The target is tRNA (adenine(22)-N(1))-methyltransferase from Peptoniphilus: MIKLSKRLRAIVNFCDKNKIIADIGTDHGFVPNFLYEEDYNRKIIATDISLNSLNKAIEFSELRGNKGKIEHIVCNGLEKIPPVDQIIIAGMGGILISKILDRDFEKARQAEKLILQPMQQVDYLRKFLYDKGFKILDEKIVFEDNKFFHIIVANYKAIKEEYRDIDLKVSKLLRNRKDKDLIEFLKYLINYNIFIIENIEGSSTRSIYKKDKLREENIELKEILDEVQK

The starting binder is a nanobody: ELQLVESGGGLVQAGGSLTVSCAASGFTSSISYMHWSRQAPGKERELVATILPGIPPNYADTVKGRFTISRDNAKNTLYLQMNSLKPEDTAMYYCARLHIGDIDHYYWGQGTQVTVSG

Backbone model:
Amino acid sequence: MIKLSKRLRAIVNFCDKNKIIADIGTDHGFVPNFLYEEDYNRKIIATDISLNSLNKAIEFSELRGNKGKIEHIVCNGLEKIPPVDQIIIAGMGGILISKILDRDFEKARQAEKLILQPMQQVDYLRKFLYDKGFKILDEKIVFEDNKFFHIIVANYKAIKEEYRDIDLKVSKLLRNRKDKDLIEFLKYLINYNIFIIENIEGSSTRSIYKKDKLREENIELKEILDEVQK
Amino acid sequence: ELQLVESGGGLVQAGGSLTVSCAASGFTSSISYMHWSRQAPGKERELVATILPGIPPNYADTVKGRFTISRDNAKNTLYLQMNSLKPEDTAMYYCARLHIGDIDHYYWGQGTQVTVSG
């Protein structure tokens, strides 16, 4: 069995059996080959914009004994994929993921499930999903290599949900579940804001305003932390 | 209970090097904001170096380029490597860890003395 990082294992755990699955920006091809080996009834499409990266994925499939079992496509985002049940977009910034989904919106909205893992700008991606009529169905937080990684599962519902700014940073679903990993993430955010407050140089009006905003955010984060820990 | 214990202080000649350590018990240090501070005789305590997972450490200008803060999460230990020591670095060195509650505050160790002669 292919050994996946904690982050990648959490991503593949959202994939259902007996589905057509596209892995966008597959890089070395670990995820496509793991998914196929986990369930031979899956049809796996693996894409990358870089031919060089996709060739590595093809070579890895051959090494695994999976030659001809995974459809490899050189393309930008979703542009050349066939209809699929589930789409994985992982290891990219939240702005880039949003642009990929927006550029090929018809394919994005037709997917049963989007499995998204932004490396940064998670708030931008949540805003995009809410504003475009996607519903966030599930989330998971993974702590690995001194970083918190966020996995967001969504599909299109054509309903624009109301949200507060803090909902873009802190998952509403995980708050409602009192998720243990969310508790640690909340603590990290509070620590991070205090680090910034204490290490911002100068006494300019801009710096004072930024510090006050971070203090206000920490009040809100502590209220959420108290609620989740009850 | 949470405890912070500094060690590794001592007497060193100007231009020399020294590493001080802070052993933490009772908490995971993997996500917490921690720092080294120092207090010279007759002076206020000053921040020396700060660390938080996932971002570059921050340093006081007076030690930048000479001091390196690091943490070993497996050993729950914070380090301060001090190179090119100057008499002005003579101080009691304290390890601190942020505690989040109704009122935020720091847990402090008892300190370790660093004396730079010459």

The site centers on a target helix bearing Tyr188, Asn191, Tyr192 and Phe195, beside a strand-and-loop patch containing Phe143, Asn146 and Phe148. Numbering is sequential along each chain, not by antibody convention; every residue named from 143 upward belongs to the target, and the rest to the binder. All structures and outcomes here are computed, so experiments might tell a different story.

## Variant 1: positions 31 and 56

The replacements are p.Ile31Asp and p.Pro56Leu. In CDR1, Ile31 rests against target Phe143, Phe148, Lys187 and Tyr188, while Pro56 in CDR2 grazes Phe195. The pair is predicted to destabilize the complex severely, and the starting sequence remains the working design. No reliable binding arrangement emerges, perhaps because burying a carboxylate among aromatic rings is costly.

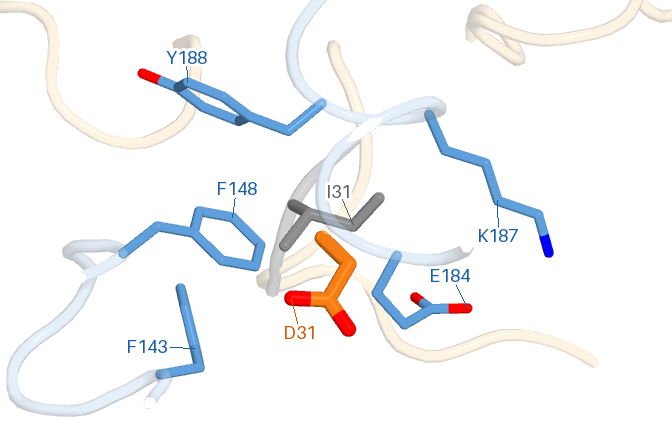
Replacement p.Ile31Asp is overlaid on the earlier pose, with the old side chain gray, the new one orange, and target residues including Phe143, Phe148 and Tyr188 blue. Throughout, dashed lines are the polar contacts of just the one model drawn; only those that persist from model to model count as bonds in the text.

## Variant 2: positions 30, 54, 100 and 101

This variant combines p.Ser30Phe, p.Gly54Gln, p.Ile100Tyr and p.Gly101Trp. Ile100 in CDR3 contacts target Ile190; Ser30, Gly54 and Gly101 skim Phe143, Asn146 and Lys222, respectively. The set is predicted to be harmless but no improvement, and is not kept. Gln54 hydrogen-bonds to Tyr188 and the Phe148 backbone, and Tyr100 meets Lys187 and Leu225, while the other new rings find little to touch. Lost contacts with Asn146 may offset the gains.

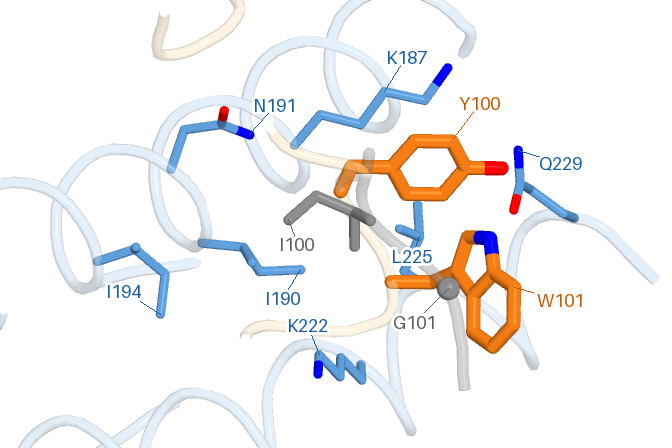
Replacements p.Ile100Tyr and p.Gly101Trp appear with target Lys187, Ile190, Lys222 and Leu225.

## Variant 3: positions 54 and 55

In CDR2, p.Gly54Asp alters a residue bordering target Asn146, and p.Ile55Arg one lying against Tyr192 and Phe195. The variant comes out far behind in the prediction. It cannot be placed with confidence; trading a hydrophobic contact for a charge is a plausible cause.

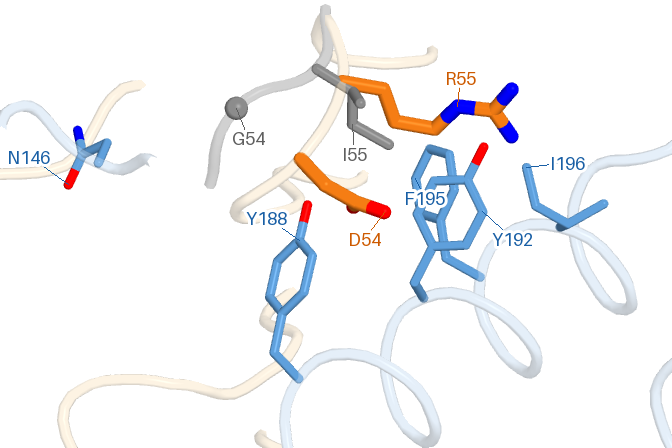
Replacements p.Ile55Arg and p.Gly54Asp are overlaid on the earlier pose near target Asn146, Tyr192 and Phe195.

## Variant 4: positions 52 and 106

Next come p.Leu52Phe and p.Tyr106Phe. Leu52 nestles among target Tyr188, Asn191, Tyr192 and Phe195, and Tyr106 hydrogen-bonds to Glu198. The pair underperforms badly in silico. Phe52 keeps the same neighbors, but Phe106 loses the hydrogen bond, and binder Tyr33 loses packing against Asn191 and Ile194. Both crowding and the missing hydroxyl may contribute.

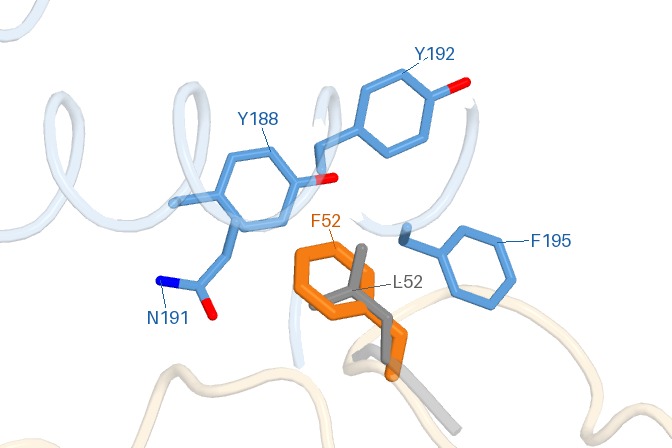
Replacement p.Leu52Phe appears with target Tyr188, Asn191, Tyr192 and Phe195.

## Variant 5: positions 53, 54, 56 and 104

Here p.Pro53Trp, p.Gly54Leu and p.Pro56Ile accompany p.Asp104Leu. Pro53 contacts target Asn146 and Tyr188, Gly54 and Pro56 touch only lightly, and Asp104 forms a salt bridge with Lys222. The combination is predicted to be very harmful. Trp53 reaches Phe143 and Phe148, but the binder shifts, Ile31 leaves Phe143 and the salt bridge disappears. The added bulk may displace useful contacts.

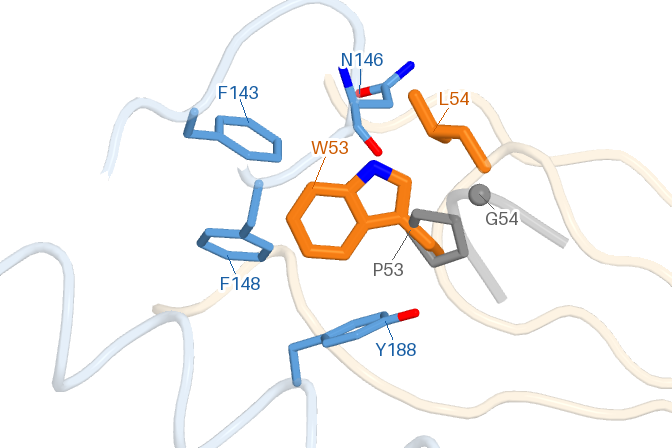
Replacements p.Pro53Trp and p.Gly54Leu appear with target Phe143, Asn146, Phe148 and Tyr188.

## Variant 6: positions 33 and 99

The replacements are p.Tyr33Phe and p.His99Asp. Tyr33 lies along target Asn191, Ile194 and Phe195 and hydrogen-bonds to Glu198; His99 has no consistent partner. The pair is predicted to stabilize the complex and enters the working design.

The binder repositions: Phe33 sits against Tyr188, Asn191 and Tyr192, the Asp99 backbone bonds to Asn191, and binder His35 and Leu47 reach Phe195. Losing the hydroxyl may free the ring to settle among aromatic neighbors, though neither replacement is tested alone.

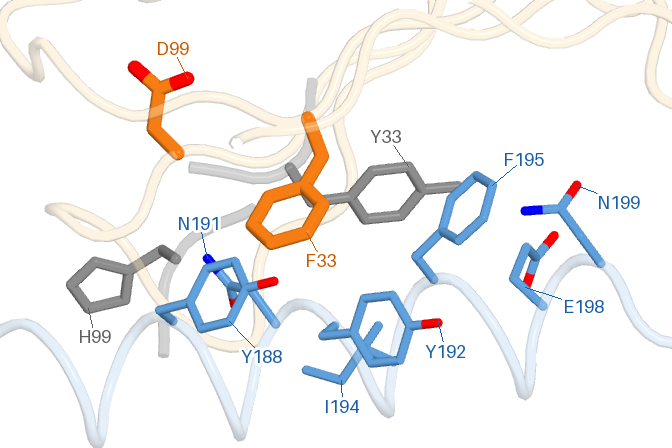
Replacements p.Tyr33Phe and p.His99Asp appear with target Tyr188, Asn191, Tyr192 and Glu198.

## Variant 7: positions 52, 98, 100 and 106

This variant carries p.Leu52Ile, p.Leu98Met, p.Ile100Val and p.Tyr106Leu. In the new pose, both leucines touch target Phe195, Ile100 spans Glu184, Lys187 and Tyr188, and Tyr106 contacts Ile194, Glu198 and Asn199. It comes out behind in the prediction. Ile52 adds Tyr192, but Met98 loses Phe195, Val100 loses Glu184, and Leu106 retains only Glu198. Thinner CDR3 packing may explain the result.

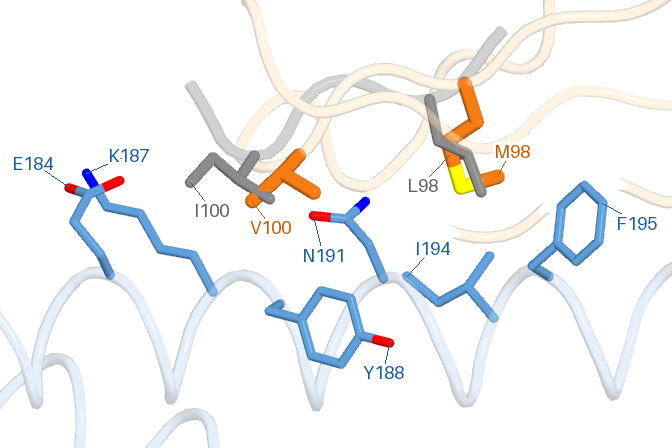
Replacements p.Ile100Val and p.Leu98Met appear with target Glu184, Lys187, Asn191 and Phe195.

## Variant 8: positions 31, 33, 54 and 98

The set is p.Ile31Gln, p.Phe33Ile, p.Gly54Asn and p.Leu98Phe. Ile31 covers target Phe143 and Phe148, Phe33 and Leu98 lie on the helix around Asn191, and Gly54 pairs backbone to backbone with Asn146. Together they are predicted to destabilize the complex greatly. No dependable pose results, possibly because several hydrophobic contacts change at once.

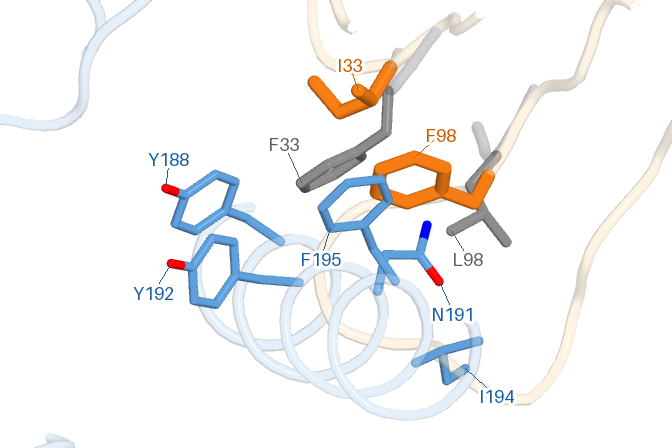
Replacements p.Leu98Phe and p.Phe33Ile are overlaid on the earlier pose near target Tyr188, Asn191 and Phe195.

## Variant 9: positions 54 and 104

With p.Gly54Asp and p.Asp104Gly, the residues concerned are the backbone partner of target Asn146 and the salt-bridge partner of Lys222. The variant underperforms in silico. Asp54 keeps the Asn146 bond, adds one to the Phe148 backbone and touches Tyr188, while the Gly104 backbone bonds to Asn191. These gains may not repay the lost salt bridge in this setting.

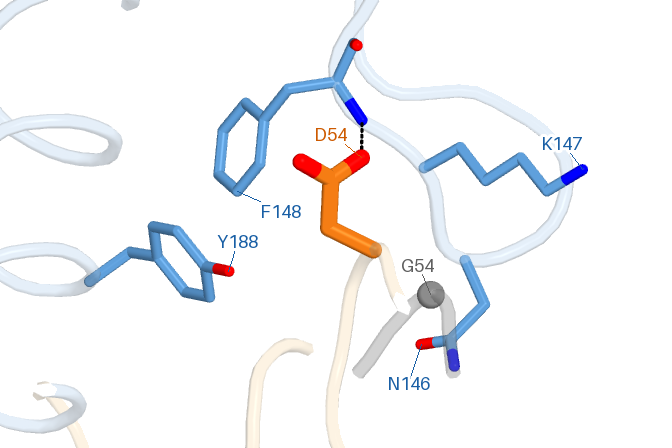
Replacement p.Gly54Asp appears with target Asn146, Lys147, Phe148 and Tyr188.

## Variant 10: positions 55 and 100

Now p.Ile55Leu joins p.Ile100Arg. Ile55 only brushes target Tyr192, whereas Ile100 lies across Glu184, Lys187 and Tyr188. The prediction puts this pair far behind. Leu55 remains peripheral, and Arg100 forms a salt bridge with Glu184 but leaves the other two residues. Binder Ile31 and Leu98 also lose packing, suggesting that the charge pair is a poor substitute for a snug fit.

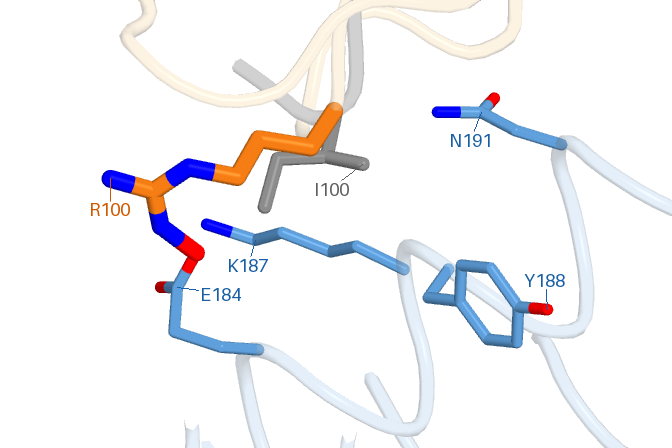
Replacement p.Ile100Arg appears with target Glu184, Lys187 and Tyr188.

## Variant 11: positions 30, 54, 98 and 104

Here p.Gly54Asp and p.Asp104Gly return alongside p.Ser30Arg and p.Leu98Met. Gly54 and Asp104 engage target Asn146 and Lys222, Ser30 has no stable partner, and Leu98 touches Asn191, Ile194 and Phe195. The variant outperforms the working design in silico and takes its place.

Asp54 and Gly104 repeat their bonds from variant 9, Arg30 leans on Phe143, and Met98 retains only Asn191. Comparison with variant 9 attributes the turnaround to Arg30, Met98 or both. Arginine's long side chain plausibly helps by covering an aromatic ring that serine cannot.

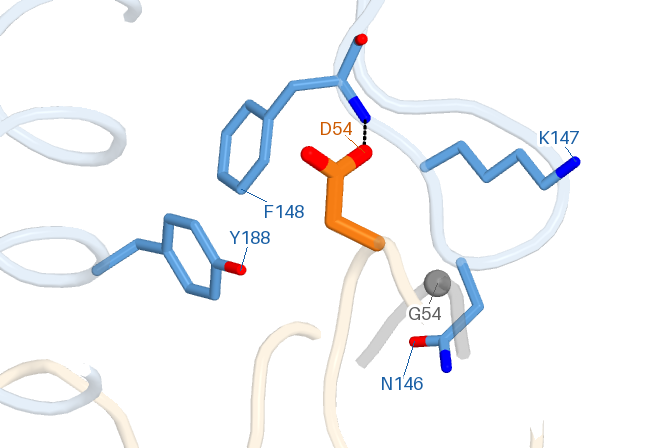
Replacement p.Gly54Asp is shown near target Asn146, Phe148 and Tyr188.

## Variant 12: positions 52 and 101

The replacements are p.Leu52Ile and p.Gly101Asp. Leu52 contacts target Tyr192 and Phe195, with a backbone bond to Asn146, and Gly101 grazes Lys187. The pair is predicted to be helpful and is carried forward. Ile52 keeps both aromatic contacts, and Asp101 forms a salt bridge with Lys187. Adding a charge pair while preserving packing is a likely benefit, though isoleucine's shape may also matter.

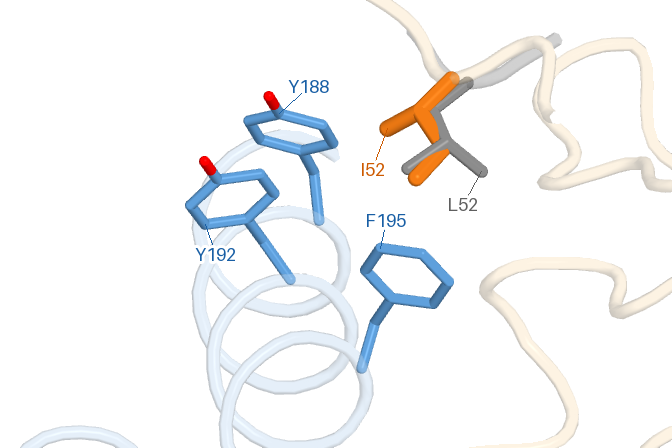
Replacement p.Leu52Ile appears with target Tyr188, Tyr192 and Phe195.

## Variant 13: positions 33, 53, 100 and 101

This variant combines p.Phe33His, p.Pro53Ala, p.Ile100Arg and p.Asp101Ile. Phe33 and Pro53 both contact target Tyr188 and nearby rings, while Ile100 and Asp101 engage Lys187. It is predicted to be highly harmful. No convincing complex forms, probably because hydrophobic packing and a salt bridge are disrupted together.

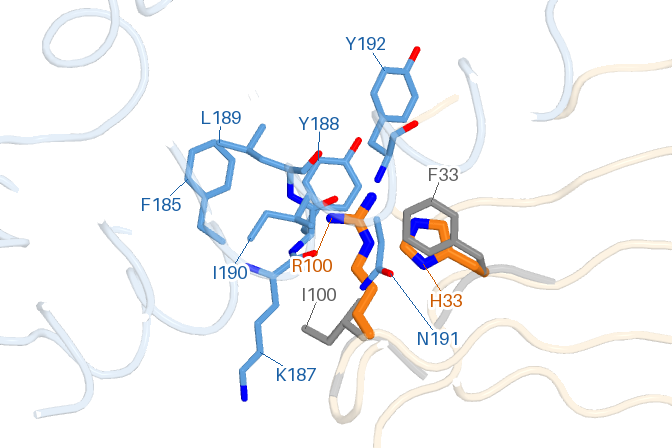
Replacements p.Ile100Arg and p.Phe33His are overlaid on the earlier pose near target Lys187, Tyr188 and Tyr192.

## Variant 14: positions 52 and 103

Next are p.Ile52Leu and p.Ile103Pro. Ile52 rests on target Tyr192 and Phe195, and Ile103 on Asn191. The pair comes out behind in the prediction. Leu52 keeps both partners, but Pro103 scarcely reaches Asn191, and binder Gly104 loses its bond there. Proline may restrict the backbone shape that this bond requires.

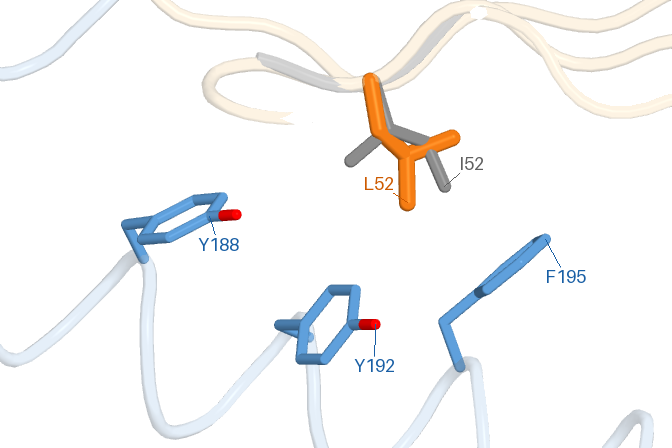
Replacement p.Ile52Leu appears with target Tyr188, Tyr192 and Phe195.

## Variant 15: positions 52 and 102

Here p.Ile52Ser changes the residue against target Tyr192 and Phe195, and p.Asp102Leu one at the edge of Asn191. In silico, the variant underperforms by a wide margin. Ser52 makes only glancing contacts, and Leu102 stays peripheral. Lost hydrophobic cover at position 52 is the likelier cause, despite some new packing elsewhere.

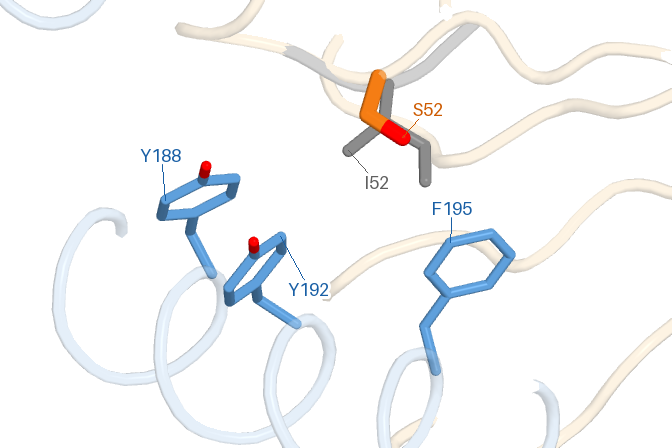
Replacement p.Ile52Ser appears with target Tyr188, Tyr192 and Phe195.

## Variant 16: positions 98 and 100

The replacements are p.Met98Leu and p.Ile100Ala. Met98 touches target Asn191; Ile100 lies against Glu184 and Lys187 and bonds to Asn191 through its backbone. The pair is predicted to destabilize the complex strongly. Leu98 still meets Asn191, whereas Ala100 hardly reaches the target, suggesting that a methyl group is too small here.

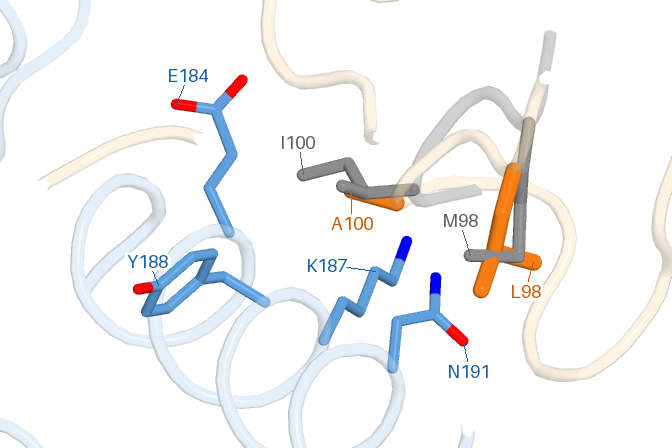
Replacements p.Ile100Ala and p.Met98Leu appear with target Glu184, Lys187 and Asn191.

## Variant 17: positions 54 and 104

This variant pairs p.Asp54His with p.Gly104Tyr. Asp54 engages target Asn146, Phe148 and Tyr188, and the Gly104 backbone bonds to Asn191. The pair is predicted to be harmful. His54 keeps the hydrogen bonds but loses packing; Tyr104 trades its bond for contacts with Ile190, Ile194 and Lys222. Binder Arg30 and Ile31 also lose contacts, so the larger residues may disturb how CDR1 sits.

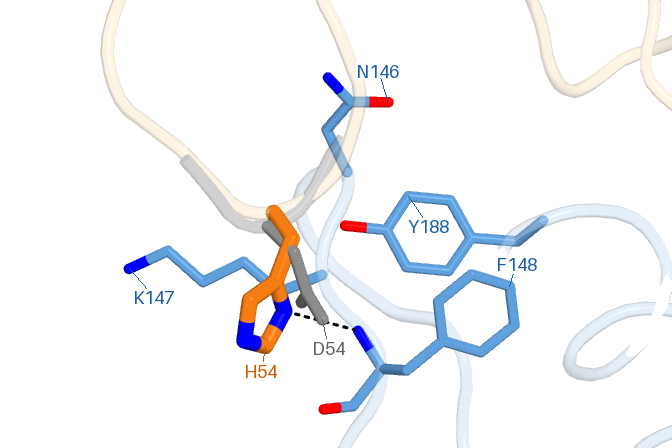
Replacement p.Asp54His appears with target Asn146, Phe148 and Tyr188.

## What this target wants

The best design overall is variant 12, which has a confidently modelled interface and comes out far ahead of the start in the prediction: ELQLVESGGGLVQAGGSLTVSCAASGFTSRISFMHWSRQAPGKERELVATIIPDIPPNYADTVKGRFTISRDNAKNTLYLQMNSLKPEDTAMYYCARMDIDDIGHYYWGQGTQVTVSG

It carries p.Ser30Arg, p.Tyr33Phe, p.Leu52Ile, p.Gly54Asp, p.Leu98Met, p.His99Asp, p.Gly101Asp and p.Asp104Gly.

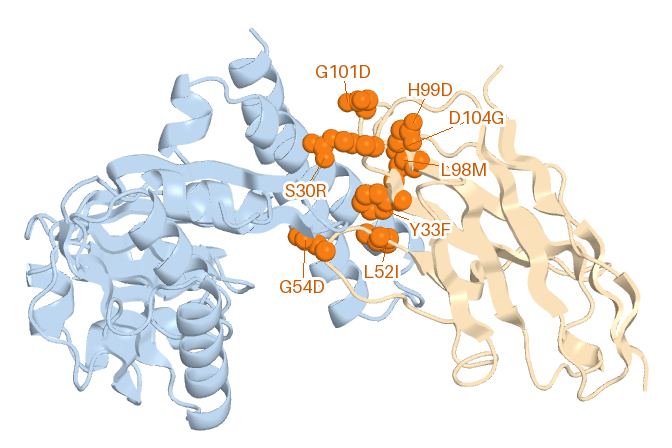
The final complex shows the target in pale blue and the binder in pale orange, with side chains that differ from the start as orange spheres.

The predictions favor hydrophobic cover for the target's aromatic rings: binder Phe33 and Ile52 on Tyr192 and Phe195, supported by framework Leu47, with Ile31 on Phe143 and Phe148 and Pro53 against Tyr188. Position 100 appears to need a substantial nonpolar side chain, such as isoleucine, along Glu184 and Lys187.

Around this core, they favor polar groups with specific partners. Binder Asp54 bonds to the backbones of Asn146 and Phe148, the CDR3 backbone at Ile100 and Gly104 bonds to Asn191, and Arg30 and Asp101 pair with Glu184 and Lys187, respectively.

They disfavor variants that make positions 31, 33 or 52 polar, shrink or charge position 100, put large rings at 52 or 53, or place proline at 103. Because the replacements come in groups, these preferences are inferences and depend on context: Asp54 and Gly104 fall behind as a pair, yet belong to the best predicted design.